# Minibinder substitutions against a DUF2267 protein

A helical tryptophan, flanked by arginines and glutamates, distinguishes this site on a DUF2267 domain-containing protein from Streptomycetaceae. The binder is a 70-residue minibinder. All structures and binding outcomes here come from computation, not experiment.

Target sequence: MRYEEMTGLVQARAQLPDRQSAERAVRATLETLAERIPDGLADHMAAQLPHEAAEPLRRVAASHEGSPEERAYRRDHGERFDLTGFAGRIAWRTEHTEEEALREAAAFFEVLDSAVDPELMEKLYGVLPNDIRELLPESRAEQSAPPE

Starting binder: SPRMTREELIEELKKLEELFKKVSSEDAPMISVMIEDVKRSLKLGDYEEAEELLKRLRESIDRALERQQQ

Predicted complex (target, then binder):
């Protein structure tokens, strides 16, 4: 998927007024996601995305702060925060409300699901906490549910 | 328009980090994220972005400290 297609789909799904707003939403969601997940998964995701979408993921990996131990923890586990923290970070980075941020993130995950391999989406589902998982496409949630 | 130098941006951030020490535990987690965003912009040389983020960070800290005054 090309970057312009990705931002166009997010713009339409989140009902954003222009392409610039969609680019901010995509960037903010990717930065926030990169903070929440291990760097290895972020790197795997970046390899399947257009260059402009991969850049926010790589910026986060390159800019971990703190002691060597703190940086190693963020590299291997991501930073721990819940859905409120996820929405708050996106809202801050987009200058939108938290409600708008949640809509934008959900729109992004729908587009991401069509842009990357199903195996990568399953890994993403597996590392996210339950409340953030609710933003992922319903097909991922059903696919990951235990069999009866 | 005149913009802040890298050195001025770092000095402003230092001032805001001192004020941040007074921010309550309720507001500290999000303001810490805002500080990290400024630091990332400075590390990557995005000084126009860093200046814009610093203005917003100052406003956020000022509002948090005002809420803490009875």

Binder helix 2 supplies most of the starting contacts, joined by a loop residue and part of helix 3. Every substitution is in the binder, and each mutant is compared with the working design, the best so far.

## 1. D37V

D37V is computed to be strongly unfavorable. On binder helix 2, aspartate forms a salt bridge with target R93 and a hydrogen bond to target W92. Valine only packs against W92. Losing those polar bonds probably outweighs any relief from repulsion by target E35.

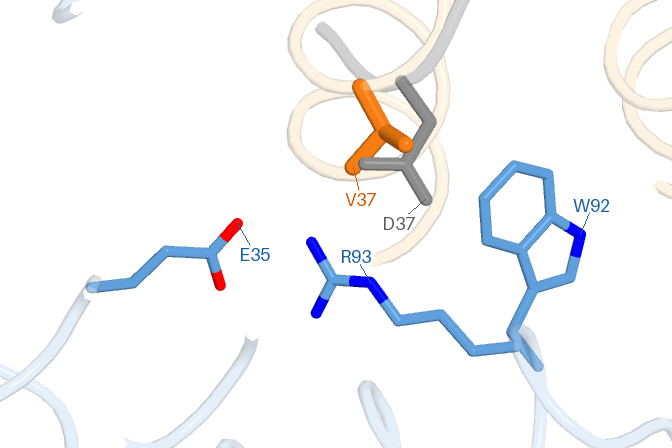
D37V near target E35, W92 and R93, with the old side chain gray, the new one orange and target residues blue. These views use one predicted model apiece and draw its polar contacts as dashes; the text counts only contacts that most of the models share.

## 2. E49D

E49D leaves the score essentially unchanged and is not kept. This helix 3 glutamate has no persistent target contact, and the shorter aspartate merely grazes target R59.

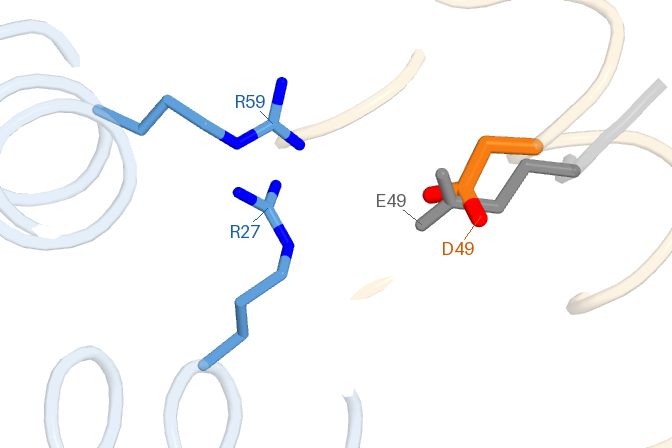
E49D with target R27 and R59.

## 3. R56L

The R56L mutant is far inferior by the score. From helix 3, arginine hydrogen-bonds to the target W92 backbone and pairs with target E95. Leucine still packs against both residues but makes neither bond, suggesting that packing alone is insufficient.

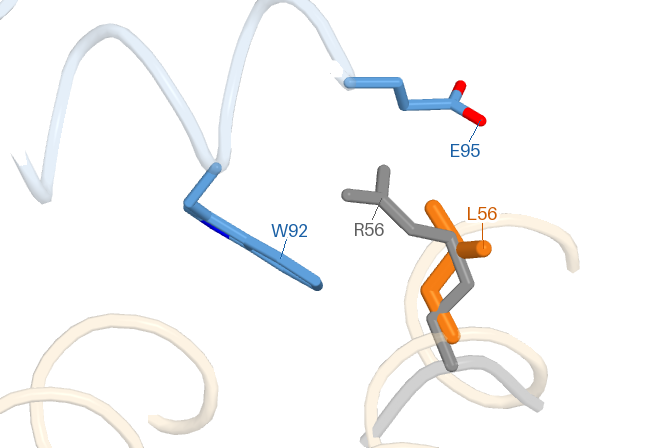
R56L beside target W92 and E95.

## 4. D46Q, E49Y, S60M

Together, D46Q, E49Y and S60M are computed to be very unfavorable. In the binder loop, Q46 reduces a salt bridge with target R59 to a hydrogen bond. On helix 3, Y49 only brushes R59, and M60 loses serine's faint contact with target W92. The lost charge pair may matter, but its effect is not isolated.

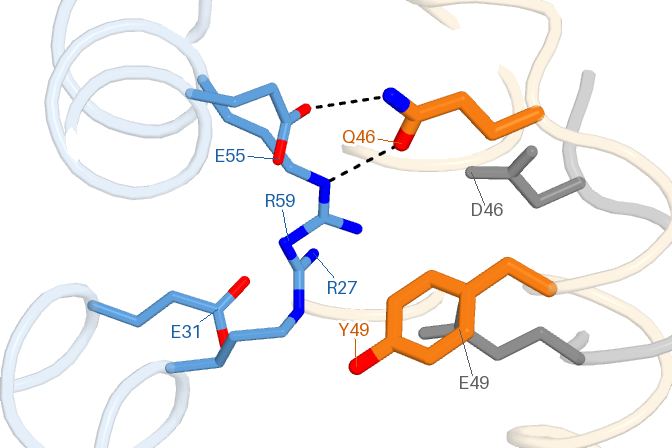
D46Q and E49Y with target R27, E31, E55 and R59.

## 5. D37M, K43V, E49K

Combining D37M, K43V and E49K gives a much inferior score. No reliable pose emerges. The mutant gives up the aspartate that pairs with target R93 and the helix 2 lysine resting on target S63. Mutant 1 makes the aspartate a plausible suspect.

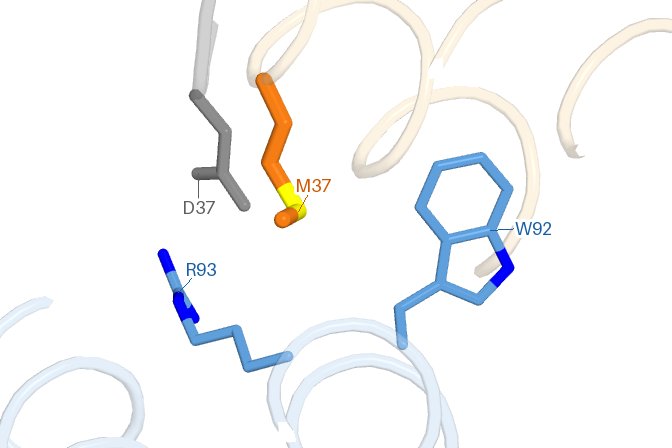
D37M with target W92 and R93.

## 6. R56V

By the score, R56V is markedly inferior. Valine touches target W92 but no longer reaches target E95. As with leucine, the missing backbone hydrogen bond and salt bridge likely contribute.

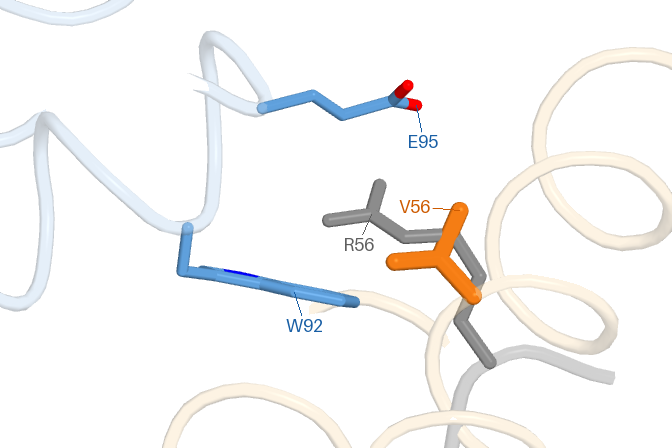
R56V beside target W92 and E95.

## 7. M34F, E36Q, R56Y

The trio M34F, E36Q and R56Y is computed to be highly unfavorable. Its placement is too uncertain to assign contacts. On helix 2, it replaces a methionine lying against target W92 and a glutamate paired with target R74. It also removes binder R56, whose replacement alone has already been costly.

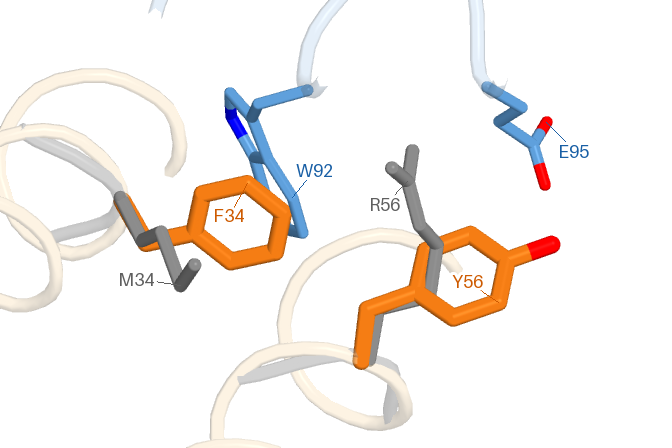
R56Y and M34F overlaid on the earlier pose, with target W92 and E95.

## 8. S60Y

S60Y is inferior by the score. Serine sits at the fringe of target W92, and the larger tyrosine finds no lasting contact. So small a contact change does not explain the result.

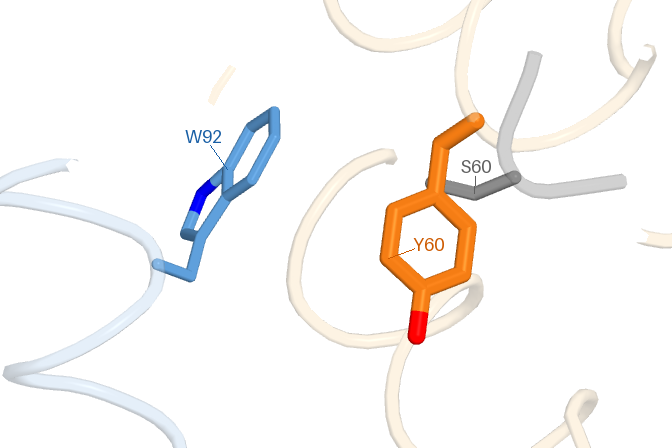
S60Y near target W92.

## 9. D37R, D46K, L53M

With D37R, D46K and L53M, the computed outcome is sharply unfavorable. The binder adopts another pose: R37 skims target E69 and A72, K46 has no stable partner, and M53 on helix 3 grazes E69 where leucine lay against target W92. Both charge reversals would face target arginines in the old pose, which may drive the shift.

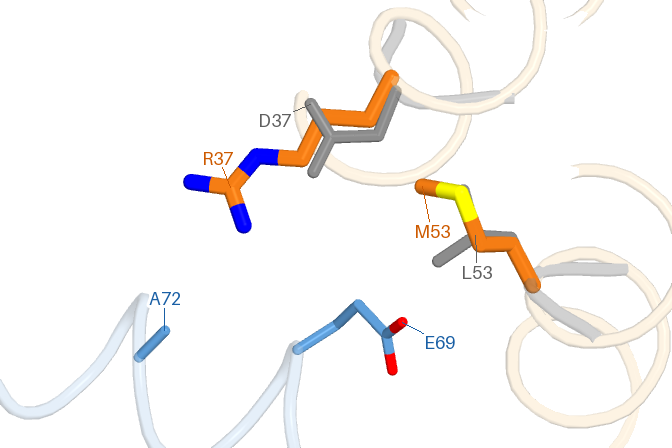
D37R and L53M, with the old binder overlaid on the new pose, near target E69 and A72.

## 10. M30R, E36Q, D37L

The mutant carrying M30R, E36Q and D37L is far inferior by the score. The model cannot place it confidently. Binder M30, on helix 2, had packed against target G88 and R89, where arginine could meet repulsion. The acids that paired with target R74 and R93 are also gone, so blame cannot be assigned.

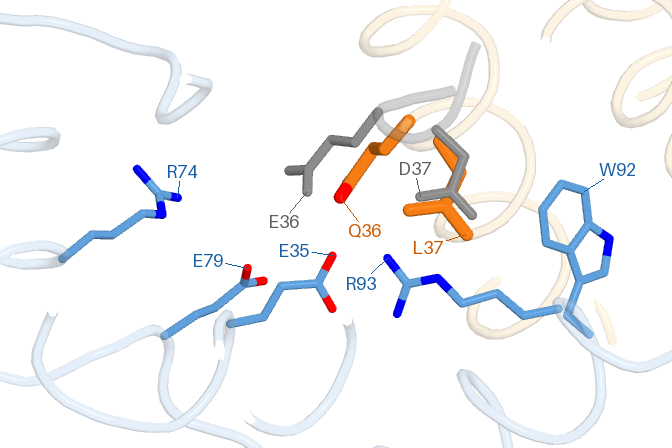
D37L and E36Q with target E35, R74, E79, W92 and R93.

## 11. E36K

E36K is computed to be favorable and becomes the working design. Glutamate paired with target R74 but lay close to the like-charged target E79. Lysine forms a salt bridge with E79 instead. That exchange appears worthwhile even with the positive target R89 nearby.

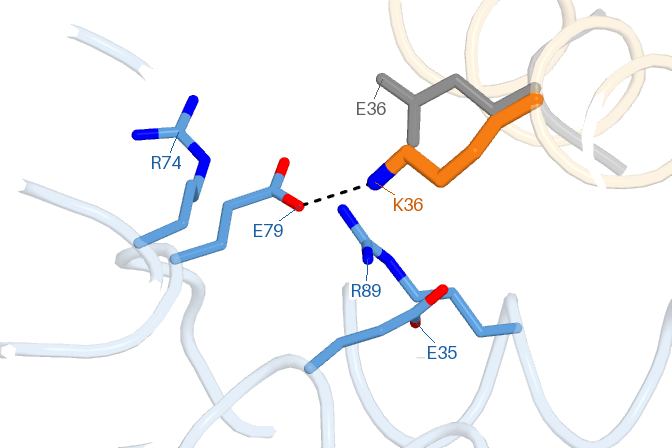
E36K among target E35, R74, E79 and R89.

## 12. V33F

V33F is inferior to the new working design by the score. On helix 2, valine packs against target R89, while phenylalanine also reaches target W92 and R93. However, binder K36 loses its bridge to target E79, and binder E52 approaches the like-charged target E95. The ring may disturb the surrounding charge pairing.

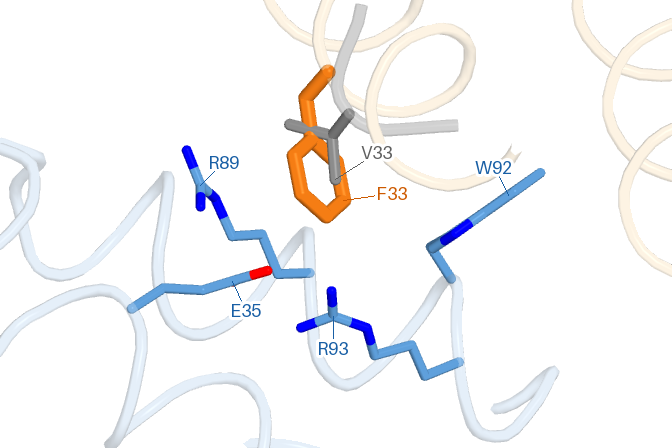
V33F with target E35, R89, W92 and R93.

## 13. D37S

Computation rates D37S strongly unfavorable. Serine packs against target W92 and hydrogen-bonds to target R93, but offers no charge. Binder R56 also shifts its backbone hydrogen bond from W92 to R93. Taken with the valine result, this suggests that position 37 needs negative charge as well as polarity.

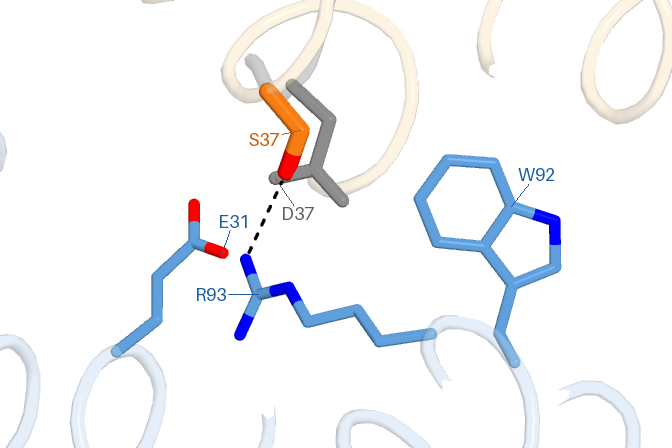
D37S with target E31, W92 and R93.

## 14. M30E, V33T, K39I

M30E, V33T and K39I jointly yield a greatly inferior score. Along helix 2, T33 still touches target R89 and I39 still touches target E65, but E30 loses methionine's packing against target G88 and R89. That is the clearest change, although isoleucine also removes a positive charge beside E65.

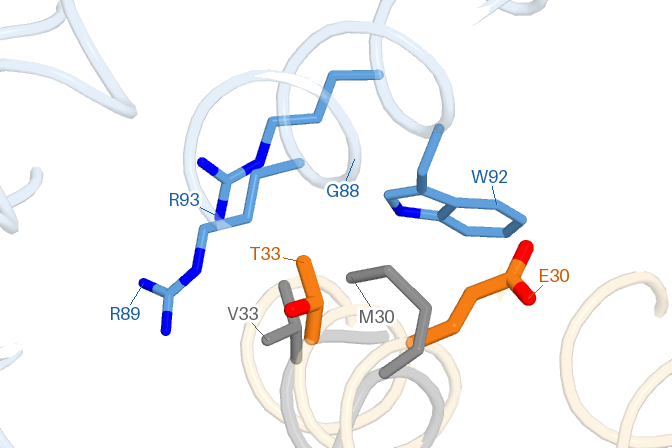
V33T and M30E with target G88, R89, W92 and R93.

## 15. L44F

L44F is superior by the score and is carried forward with E36K. Both side chains pack against target R59 from helix 2. A flat aromatic ring may cover the arginine better, possibly through a cation–π interaction, though no new partner appears.

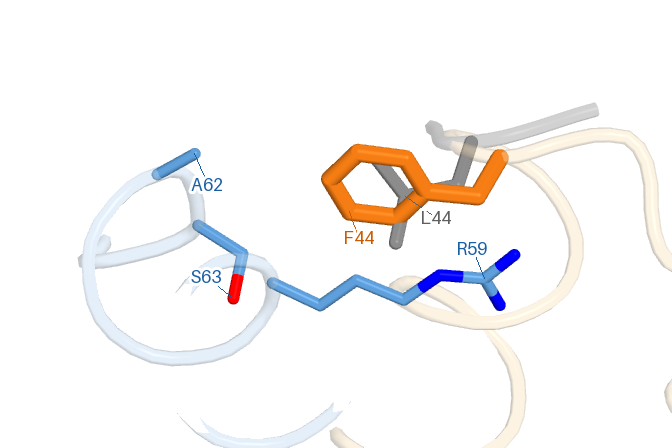
L44F near target R59, A62 and S63.

## 16. M34Q, E51Q, L57T

The set M34Q, E51Q and L57T is computed to be favorable, and all three join the working design. Q34 packs against target W92 as methionine did. On helix 3, position 51 stays clear of the target and position 57 still only grazes W92. These contacts explain no gain, and no substitution can be credited alone. Binder D37 even loses its hydrogen bond to W92, suggesting that its salt bridge matters more.

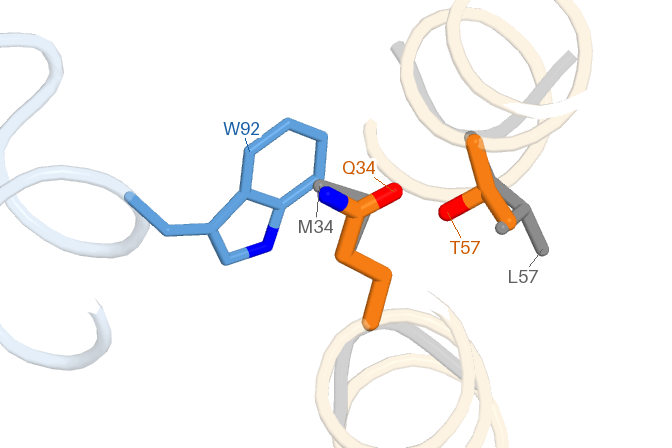
M34Q and L57T near target W92.

## 17. R56T

By the score, R56T is inferior. Threonine keeps contact with target W92 but loses the backbone hydrogen bond and the packing against target E95. Binder D37 and L53 regain contacts with W92, evidently without compensating. Arginine no longer forms the E95 salt bridge in this working design, so its value probably extends beyond charge.

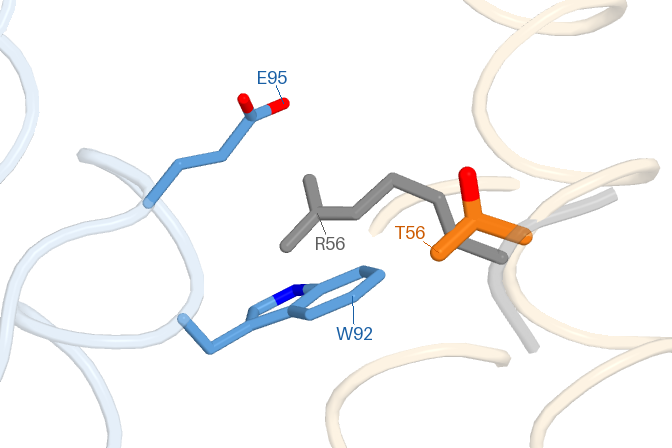
R56T beside target W92 and E95.

## 18. Q34H, R40E, R56F

Q34H, R40E and R56F together are computed to be severely unfavorable. No dependable pose results. On helix 2, binder R40 had bridged target E31 and E35 and hydrogen-bonded to target S63, and glutamate would likely repel those acids. The simultaneous changes at two positions touching target W92 prevent a clean attribution.

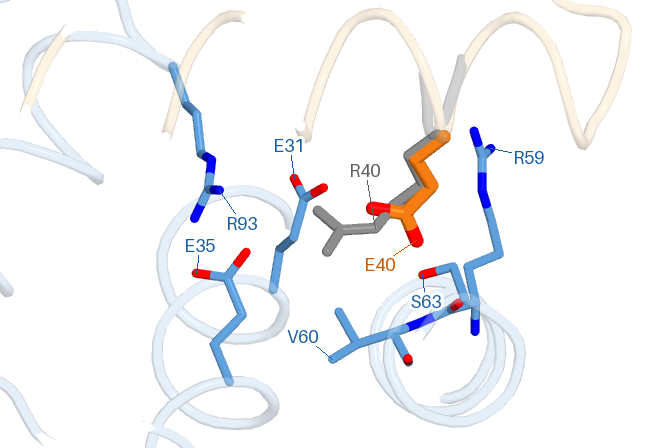
R40E overlaid on the earlier pose, with target E31, E35, R59, V60, S63 and R93.

## What the target wants

Mutant 16 is the best overall, carrying M34Q, E36K, L44F, E51Q and L57T. It is far superior to the start by the score, with a confidently predicted interface.

Final binder: SPRMTREELIEELKKLEELFKKVSSEDAPMISVQIKDVKRSLKFGDYEEAQELLKRTRESIDRALERQQQ

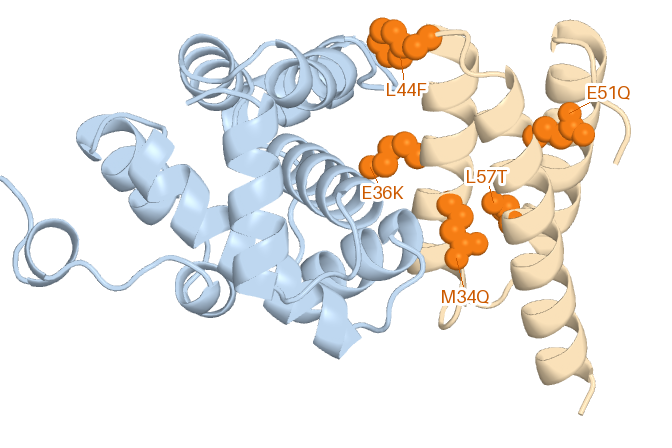
The final complex, with the target pale blue, the binder pale orange and side chains that differ from the start as orange spheres.

The predictions favor a binder that packs around target W92 and matches the surrounding charges. Single substitutions support aspartate at binder position 37 for target R93, and the long, hydrogen-bonding arginine at 56 for the W92 backbone and target E95. They also favor lysine at 36, which pairs with target E79 and E35, phenylalanine at 44 against target R59, and compact valine at 33 against target R89.

Other contacts in the final model are supported less directly. Binder M30 and Q34 pack against target W92, binder R40 bridges target E31 and E35, binder K39 pairs with target E65, and binder D46 pairs with target R59.

The predictions argue against neutral residues at binder position 37, shorter uncharged ones at 56, and bulky aromatics at 33 or 60. Charge reversals at 37, 40 and 46 also look risky, though they appear only alongside other substitutions.